A lone aspartate marks this site: it is the only acidic residue on a surface otherwise made of lysines, glycines and a few exposed hydrophobic side chains. The target is a GNAT family protein from Pedobacter, and the sequence used here may be one domain of it. Members of this family typically transfer an acyl group from coenzyme A to an amine.

Target sequence: MKTEIYLRPLTVEDATISSKWRNDPKIWVFTKFVSSGYITSEMERQWILDRINRENEKRFAICLKINNQYIGNIQLLNITTESAEFHLFIGERQFWGKGVGYCASILLLKYAFYNLDLNCIFLEVHADNLAAFSIYKKVGFKPITQSGNFIRMGIDAKSLKGITLTT

The binder is a minibinder of 79 residues, and its starting sequence serves as the first reference.

Starting binder sequence: MSKEEEKEKMIKRLLEIMREKDPEVADLFERYRKRKGEPKRDFLKLVVQTAFDLYIYAEDDLEESVEEFIKKARDFVNE

Modelled complex:
């Protein structure tokens, strides 16, 4: 049935799991992420510690409601008074194709528009990542421009109106 | 019917479902298919996975016959 999830703030203890995702190339095939080597749990812990202390970022763990399993990350970066950049990945690949991306996107956008009072949210998606592009389109993102293999998409607060997600 | 013919029929019906919901999504997948030339099995996996995210998990009212077909296609792909 539907995979029910919630968002919680990212913590440094999450590094034990997320470091494994950093080393999985299938998760990053459509991203600009480049690694110079194997990423240890301690390296990930230090990275998370640095990032969660940044005032212009809000980073969340995506967790399953049924067992609290941590399965991915979603975040707002470069937060201004008006806008932010949206990033999402599902680290546990068995949860791809199960509605997690759509639900997590809706939850984060509600936070961005209602809790942070932002007006617009932007993302970049690889043109060949058809699943992600299609999901973002269904969420309400619209394409703006394309630079190389990446499509910039945006959504404003008015576009989210009428979308209901049971909490 | 051969397995290759069955895959092609499933792809065509899934793309028709997508087109009914959003013609731009269907056009995107058809353009990708022409450009990449991937085997039918790999393309069918992509379309099925996307249909689950878009229609099984993200819609409140999906016609039961359409839901049954998408589930049948996933079972076929996962064999």
């Amino acid at each position: 049935m539907k995979t029910e999830i919630y968002l919680r703030p990212l913590t440094v203890e999450d590094a034990t799991i997320s470091s494994k995702w950093r080393n999985d190339p299938k998760i990053w095939v459509f991203t600009k992420f480049v690694s110079s080597g194997y990423i240890t749990s301690e390296m990930e812990r230090q990275w998370i510690l640095d990032r969660i202390n940044r005032e212009n970022e809000k980073r969340f763990a995506i967790c399953l409601k049924i067992n609290n399993q941590y399965i991915g990350n979603i975040q707002l970066l470069n937060i201004t008074t008006e806008s932010a950049e949206f990033h999402l990945f599902i680290g546990e690949r068995q949860f791809w194709g199960k509605g997690v991306g759509y639900c997590a996107s809706i939850l984060l956008l509600k936070y961005a528009f209602y809790n942070l009072d932002l007006n617009c949210i932007f993302l970049e998606v690889h043109a060949d990542n058809l699943a992600a592009f299609s999901i973002y389109k269904k969420v309400g993102f619209k394409p703006i421009t394309q630079s190389g293999n990446f499509i910039r998409m945006g959504i404003d607060a008015k576009s989210l109106k009428g979308i209901t997600l049971t909490t | 019917m051969s397995k290759e013919e069955e895959k092609e029929k499933m792809i065509k019906r899934l793309l028709e479902i997508m087109r009914e919901k959003d013609p731009e999504v269907a056009d995107l997948f058809e353009r990708y298919r022409k450009r990449k030339g991937e085997p039918k099995r790999d393309f069918l996996k992509l379309v099925v996975q996307t249909a689950f995210d878009l229609y099984i998990y993200a819609e409140d009212d999906l016609e039961e016959s359409v839901e049954e077909f998408i589930k049948k296609a996933r079972d076929f792909v996962n064999e």

The aspartate is D128 of the target. In the starting model, R35 and K36 of the binder form salt bridges with it, while Y32 packs against it and against L130. Nearby, L28 and F29 on the second binder helix cover the target's L130 and F133. D22 and E24 pair with the target's K137. The third binder helix lies along the target loop G97-K98-G99 and the helix that carries S134, I135 and K138. Both the structures and the effects on binding described here are computed estimates, plausible perhaps, but not measurements. Each mutant is compared with the reference, which is replaced only when a mutant is predicted to bind better.

The first mutant carries D53→Y on the third helix. In the reference, D53 packs on G97 and I135 of the target, and its side chain hydrogen-bonds to the backbone of K98 and G99. The target is predicted to associate far less readily with the D53→Y mutant than with the reference, which is retained. The model gives no reliable placement for Y53. A plausible reason is that tyrosine, bulky and uncharged, cannot replace a small acid here.

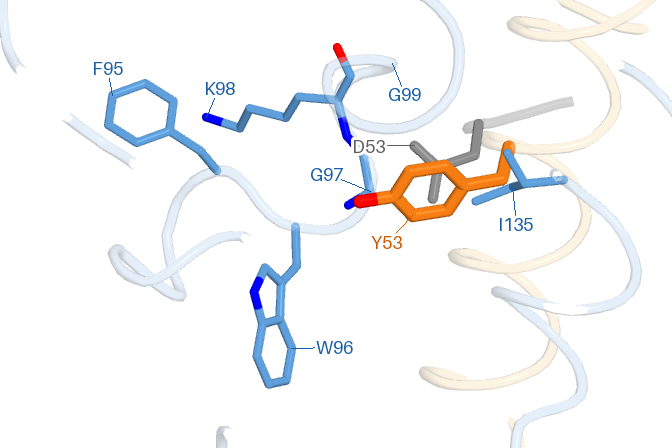
The D53→Y substitution, with the old side chain in gray, the new one in orange, and target residues F95, W96, G97, K98, G99 and I135 in blue, laid onto the pose of the earlier design. Here and below, any dashes link polar atoms that lie close in one sampled model; the text counts only contacts that most of the models share.

The next substitution, P23→K, lies at the start of the second helix, where P23 has no lasting contact with the target. For binding to the target, P23→K is predicted to be beneficial, and the mutant becomes the reference. K23 makes no lasting contact either, and Y57 even loses its packing on M1 of the target. The contacts therefore do not explain the gain.

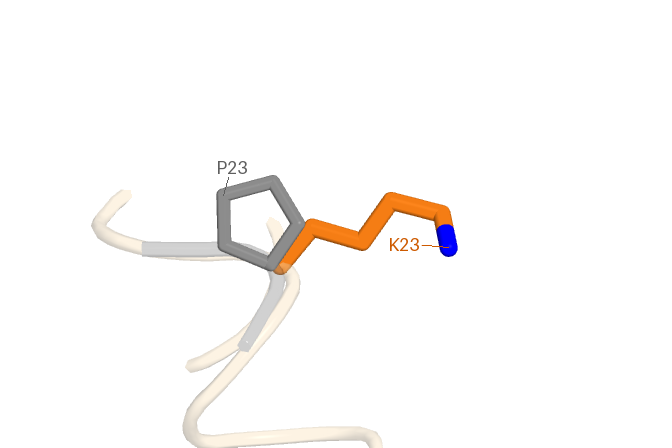
The P23→K substitution, with no target residue close enough to be drawn.

Y32→F, on the second helix, removes one hydroxyl group from a residue that packs on D128 and L130 of the target. The substitution presumably makes the binder about on par with the reference, which stays unchanged. F32 keeps both contacts, and Y57 packs on M1 again. The aromatic ring, rather than the hydroxyl, probably supplies what matters at this position.

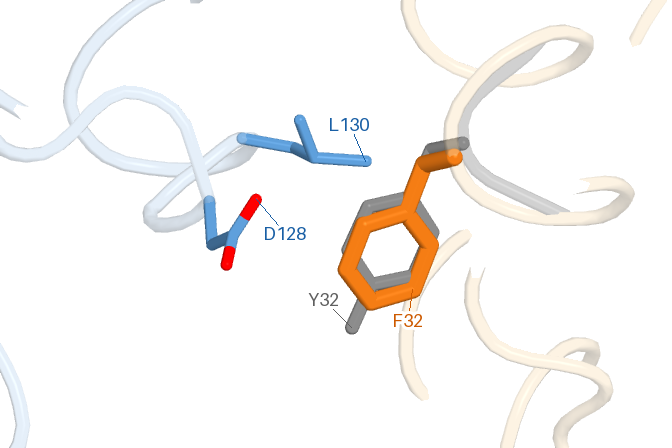
The Y32→F substitution beside target residues D128 and L130.

D22→W replaces a loop residue whose carboxylate forms a salt bridge with K137 of the target. In comparison to the reference, the mutant shows a large predicted loss of affinity, and it is not carried forward. W22 packs on K137 and K138, and V25 gains contact with F133, but D53 loses its hydrogen bond to the backbone of K98. The added packing apparently does not repay the loss of a negative charge facing lysine.

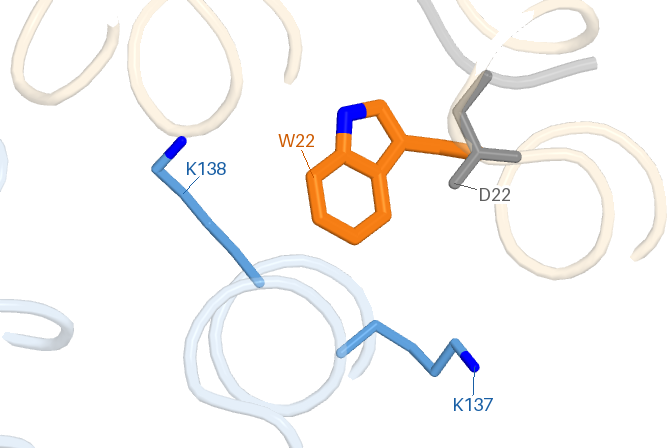
The D22→W substitution beside target residues K137 and K138.

D53→N returns to the third helix with a much smaller change. In the current reference, the D53 side chain hydrogen-bonds to the backbone of G97, K98 and G99, and it packs on G97 and I135. The target is expected to associate far less readily with this mutant, so the reference stands. N53 has no reliable placement in the model. Since asparagine is nearly the same size as aspartate, the missing negative charge is the likeliest cause.

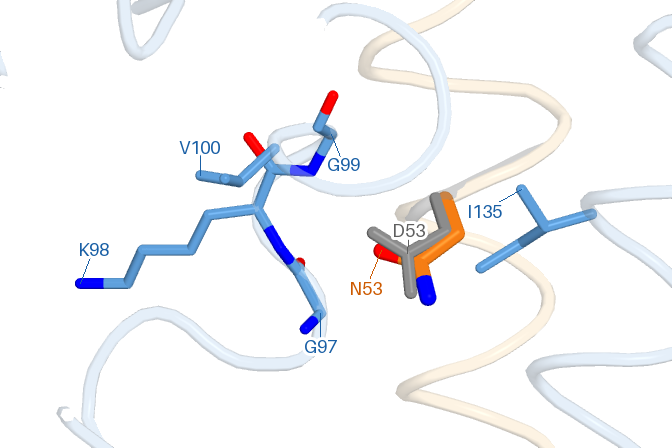
The D53→N substitution near target residues G97, K98, G99, V100 and I135, laid onto the pose of the earlier design.

L28→A shortens a side chain on the second helix that packs on L130 and F133 of the target. For binding, the substitution is predicted to be beneficial, and A28 is carried forward. A28 keeps F133 but gives up L130. Elsewhere, E24 gains packing on P143 and Y57 on M1. The smaller side chain may let the neighboring residues settle closer to the target.

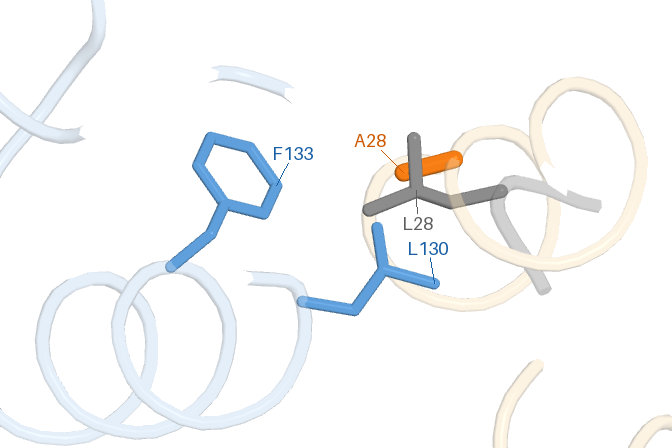
The L28→A substitution beside target residues L130 and F133.

The same position is then enlarged by A28→W, starting from an alanine that packs on F133 alone. The substitution presumably makes the binder far inferior to the reference, which is kept. The model places W28 without confidence, so no new contact can be named. The indole is probably too large for the space beside F133.

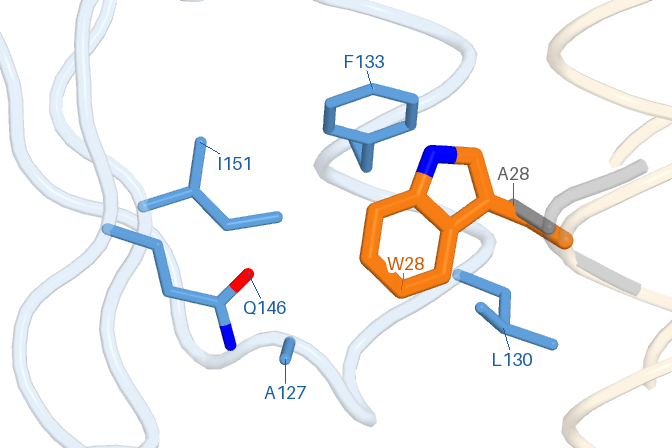
The A28→W substitution near target residues A127, L130, F133, Q146 and I151.

E24→M tests a residue of the second helix that packs on F133, K137 and P143 and also forms a salt bridge with K137. In comparison to the reference, this mutant shows essentially no predicted change in affinity, and E24 stays. M24 retains all three packing contacts but not the salt bridge. Its hydrophobic side chain possibly compensates for the lost charge pair.

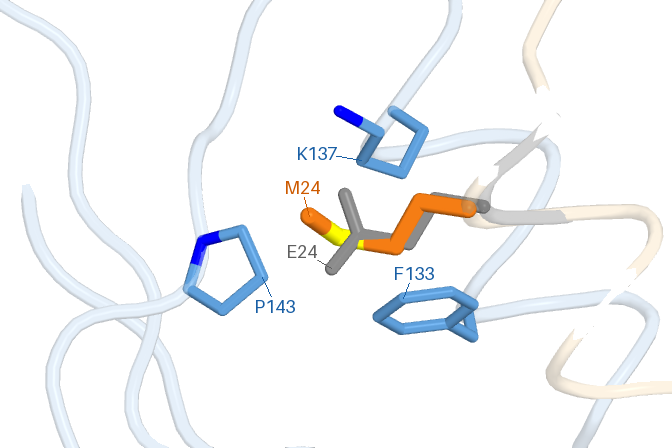
The E24→M substitution beside target residues F133, K137 and P143.

T50→L concerns a third-helix residue that only just reaches A131 and S134 of the target. The target is predicted to associate far less readily with the T50→L mutant, and the reference is unchanged. L50 has no dependable placement. The longer, wholly nonpolar side chain may not fit where threonine sits, although the slight original contacts say little about so large an effect.

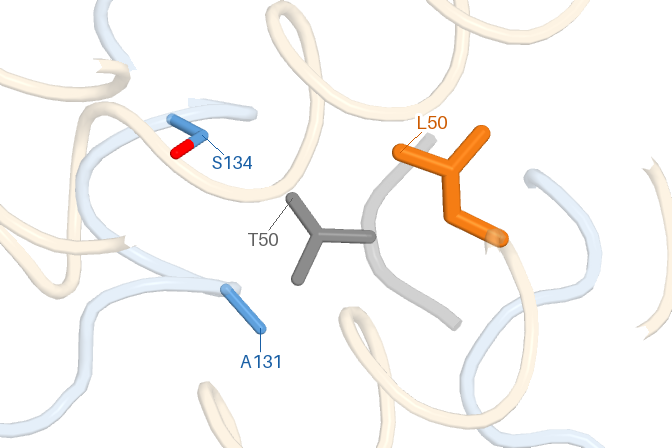
The T50→L substitution near target residues A131 and S134, laid onto the pose of the earlier design.

A58→L extends a small third-helix residue that packs on Y102 and K138 of the target. For binding, the substitution is predicted to be roughly neutral, and A58 is retained. L58 keeps both contacts and adds G99. The extra hydrophobic surface seems to be tolerated without bringing a benefit.

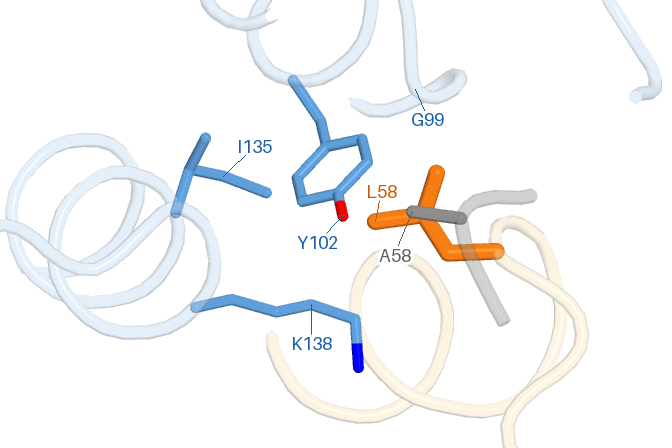
The A58→L substitution near target residues G99, Y102, I135 and K138.

L54→I exchanges one aliphatic residue for its isomer. L54 packs on S134, I135 and K138 of the target, and its backbone hydrogen-bonds to K138. The substitution presumably makes the binder superior to the reference, and I54 is carried forward. I54 keeps the packing, though the backbone hydrogen bond is no longer seen. L46 now packs on L130, while Y57 packs on K2 and its side chain hydrogen-bonds to the backbone of M1. The branched shape of isoleucine may favor this arrangement.

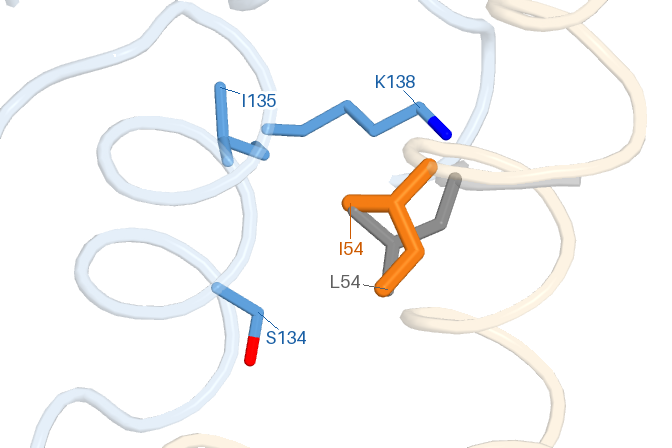
The L54→I substitution beside target residues S134, I135 and K138.

E59→Y changes a loop residue that packs on K138 of the target and forms a salt bridge with it. In comparison to the reference, the mutant shows a predicted loss of affinity, and E59 stays. Y59 merely grazes K2. D60 takes over the salt bridge with K138, but the L46 contact with L130 and the Y57 hydrogen bond to M1 disappear. An acid near K138 probably suits this position better than a neutral ring.

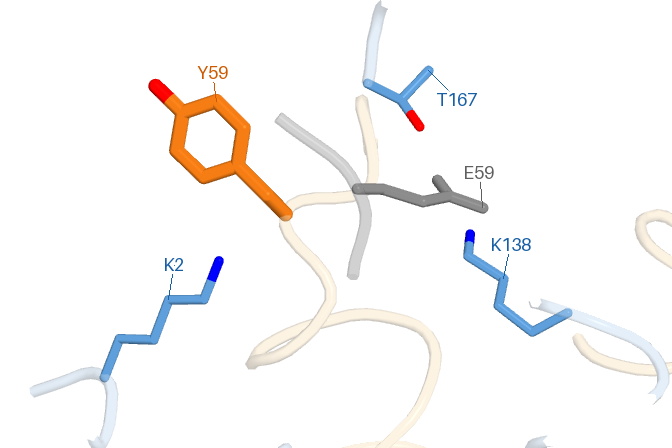
The E59→Y substitution near target residues K2, K138 and T167.

A28→W is now repeated with I54 in the reference; A28 again packs on F133. The target is once more expected to associate far less readily with the mutant, which is set aside. This time W28 is placed, packing on A127, F133 and I151, while E59 loses its packing on K138. More contacts at the position do not mean better predicted binding, and excess bulk remains the likeliest reason.

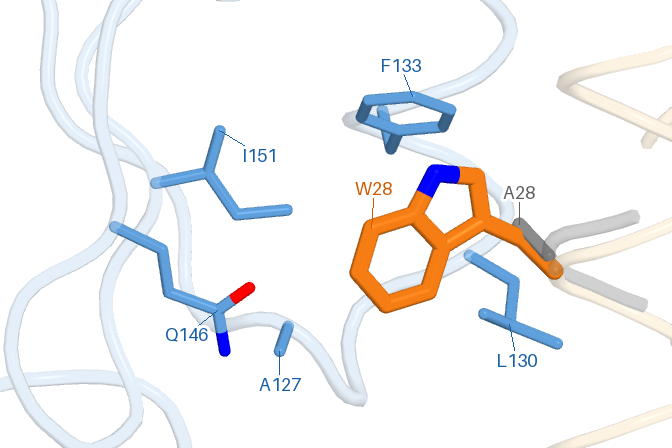
The A28→W substitution in the I54 background, near target residues A127, L130, F133, Q146 and I151.

A58→P places a proline in the third helix, where A58 packs on Y102 and K138. For binding to the target, the substitution is predicted to be strongly detrimental, and the reference is kept. P58 has no reliable placement. Proline fits poorly within a helix, which probably disturbs the binder itself.

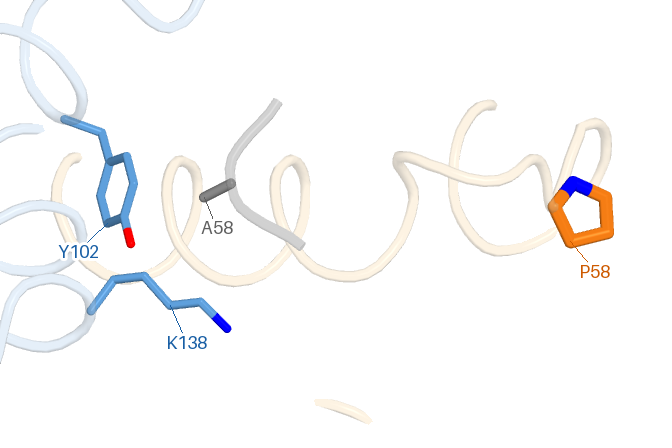
The A58→P substitution near target residues Y102 and K138, laid onto the pose of the earlier design.

Y57→F removes the hydroxyl of a third-helix residue that packs on M1, K2, G97, K98 and G99 and hydrogen-bonds to the backbone of M1. The substitution presumably leaves the binder about on par with the reference, and Y57 is retained. F57 keeps all the packing except that on G97, the hydrogen bond is gone, and E59 no longer packs on K138. The ring appears to contribute more than the hydroxyl.

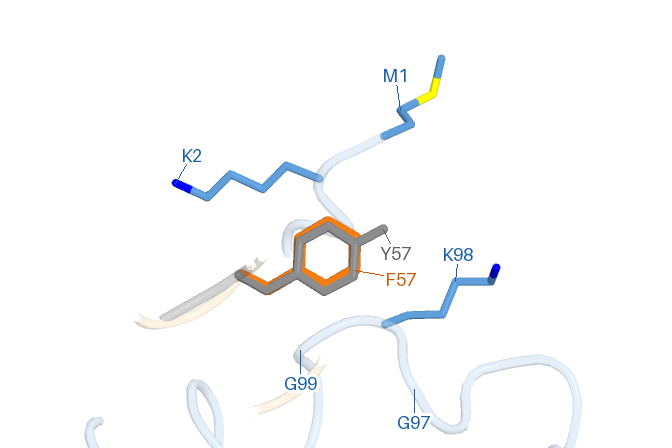
The Y57→F substitution beside target residues M1, K2, G97, K98 and G99.

The best design overall thus combines P23→K, L28→A and L54→I, and it is predicted to bind far better than the starting binder.

Final binder sequence: MSKEEEKEKMIKRLLEIMREKDKEVADAFERYRKRKGEPKRDFLKLVVQTAFDIYIYAEDDLEESVEEFIKKARDFVNE

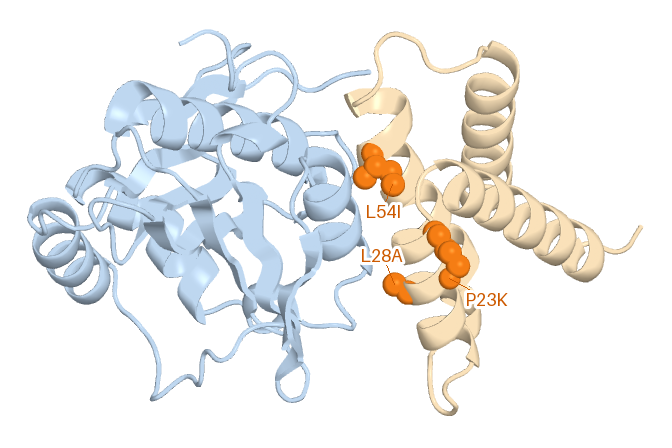
The whole final complex, with the target in pale blue, the binder in pale orange, and the side chains that differ from the starting design as orange spheres.

For this target, the predictions favor a binder that sets acids against the lysines and the glycine loop. D53 is the most exacting position: neither asparagine nor tyrosine replaces its aspartate. Acids also suit positions 22 and 59, facing K137 and K138, although only an aromatic substitute is tried at each. At position 24 the charge seems dispensable, since methionine does as well as glutamate.

Beside F133, position 28 calls for a small side chain: alanine is preferred to leucine, and tryptophan fails in two backgrounds. Positions 32 and 57 need an aromatic ring, with tyrosine and phenylalanine about equal. Position 54 favors isoleucine over leucine, position 58 accepts alanine or leucine but not proline, and position 50 is better left as threonine than made leucine. Lysine is preferred to proline at position 23, for reasons the contacts do not show. R35, which pairs with D128, remains untested, as do F29, L46 and Q49; keeping them is prudent rather than proven. Above all, the predictions advise against adding bulk merely to gain contacts.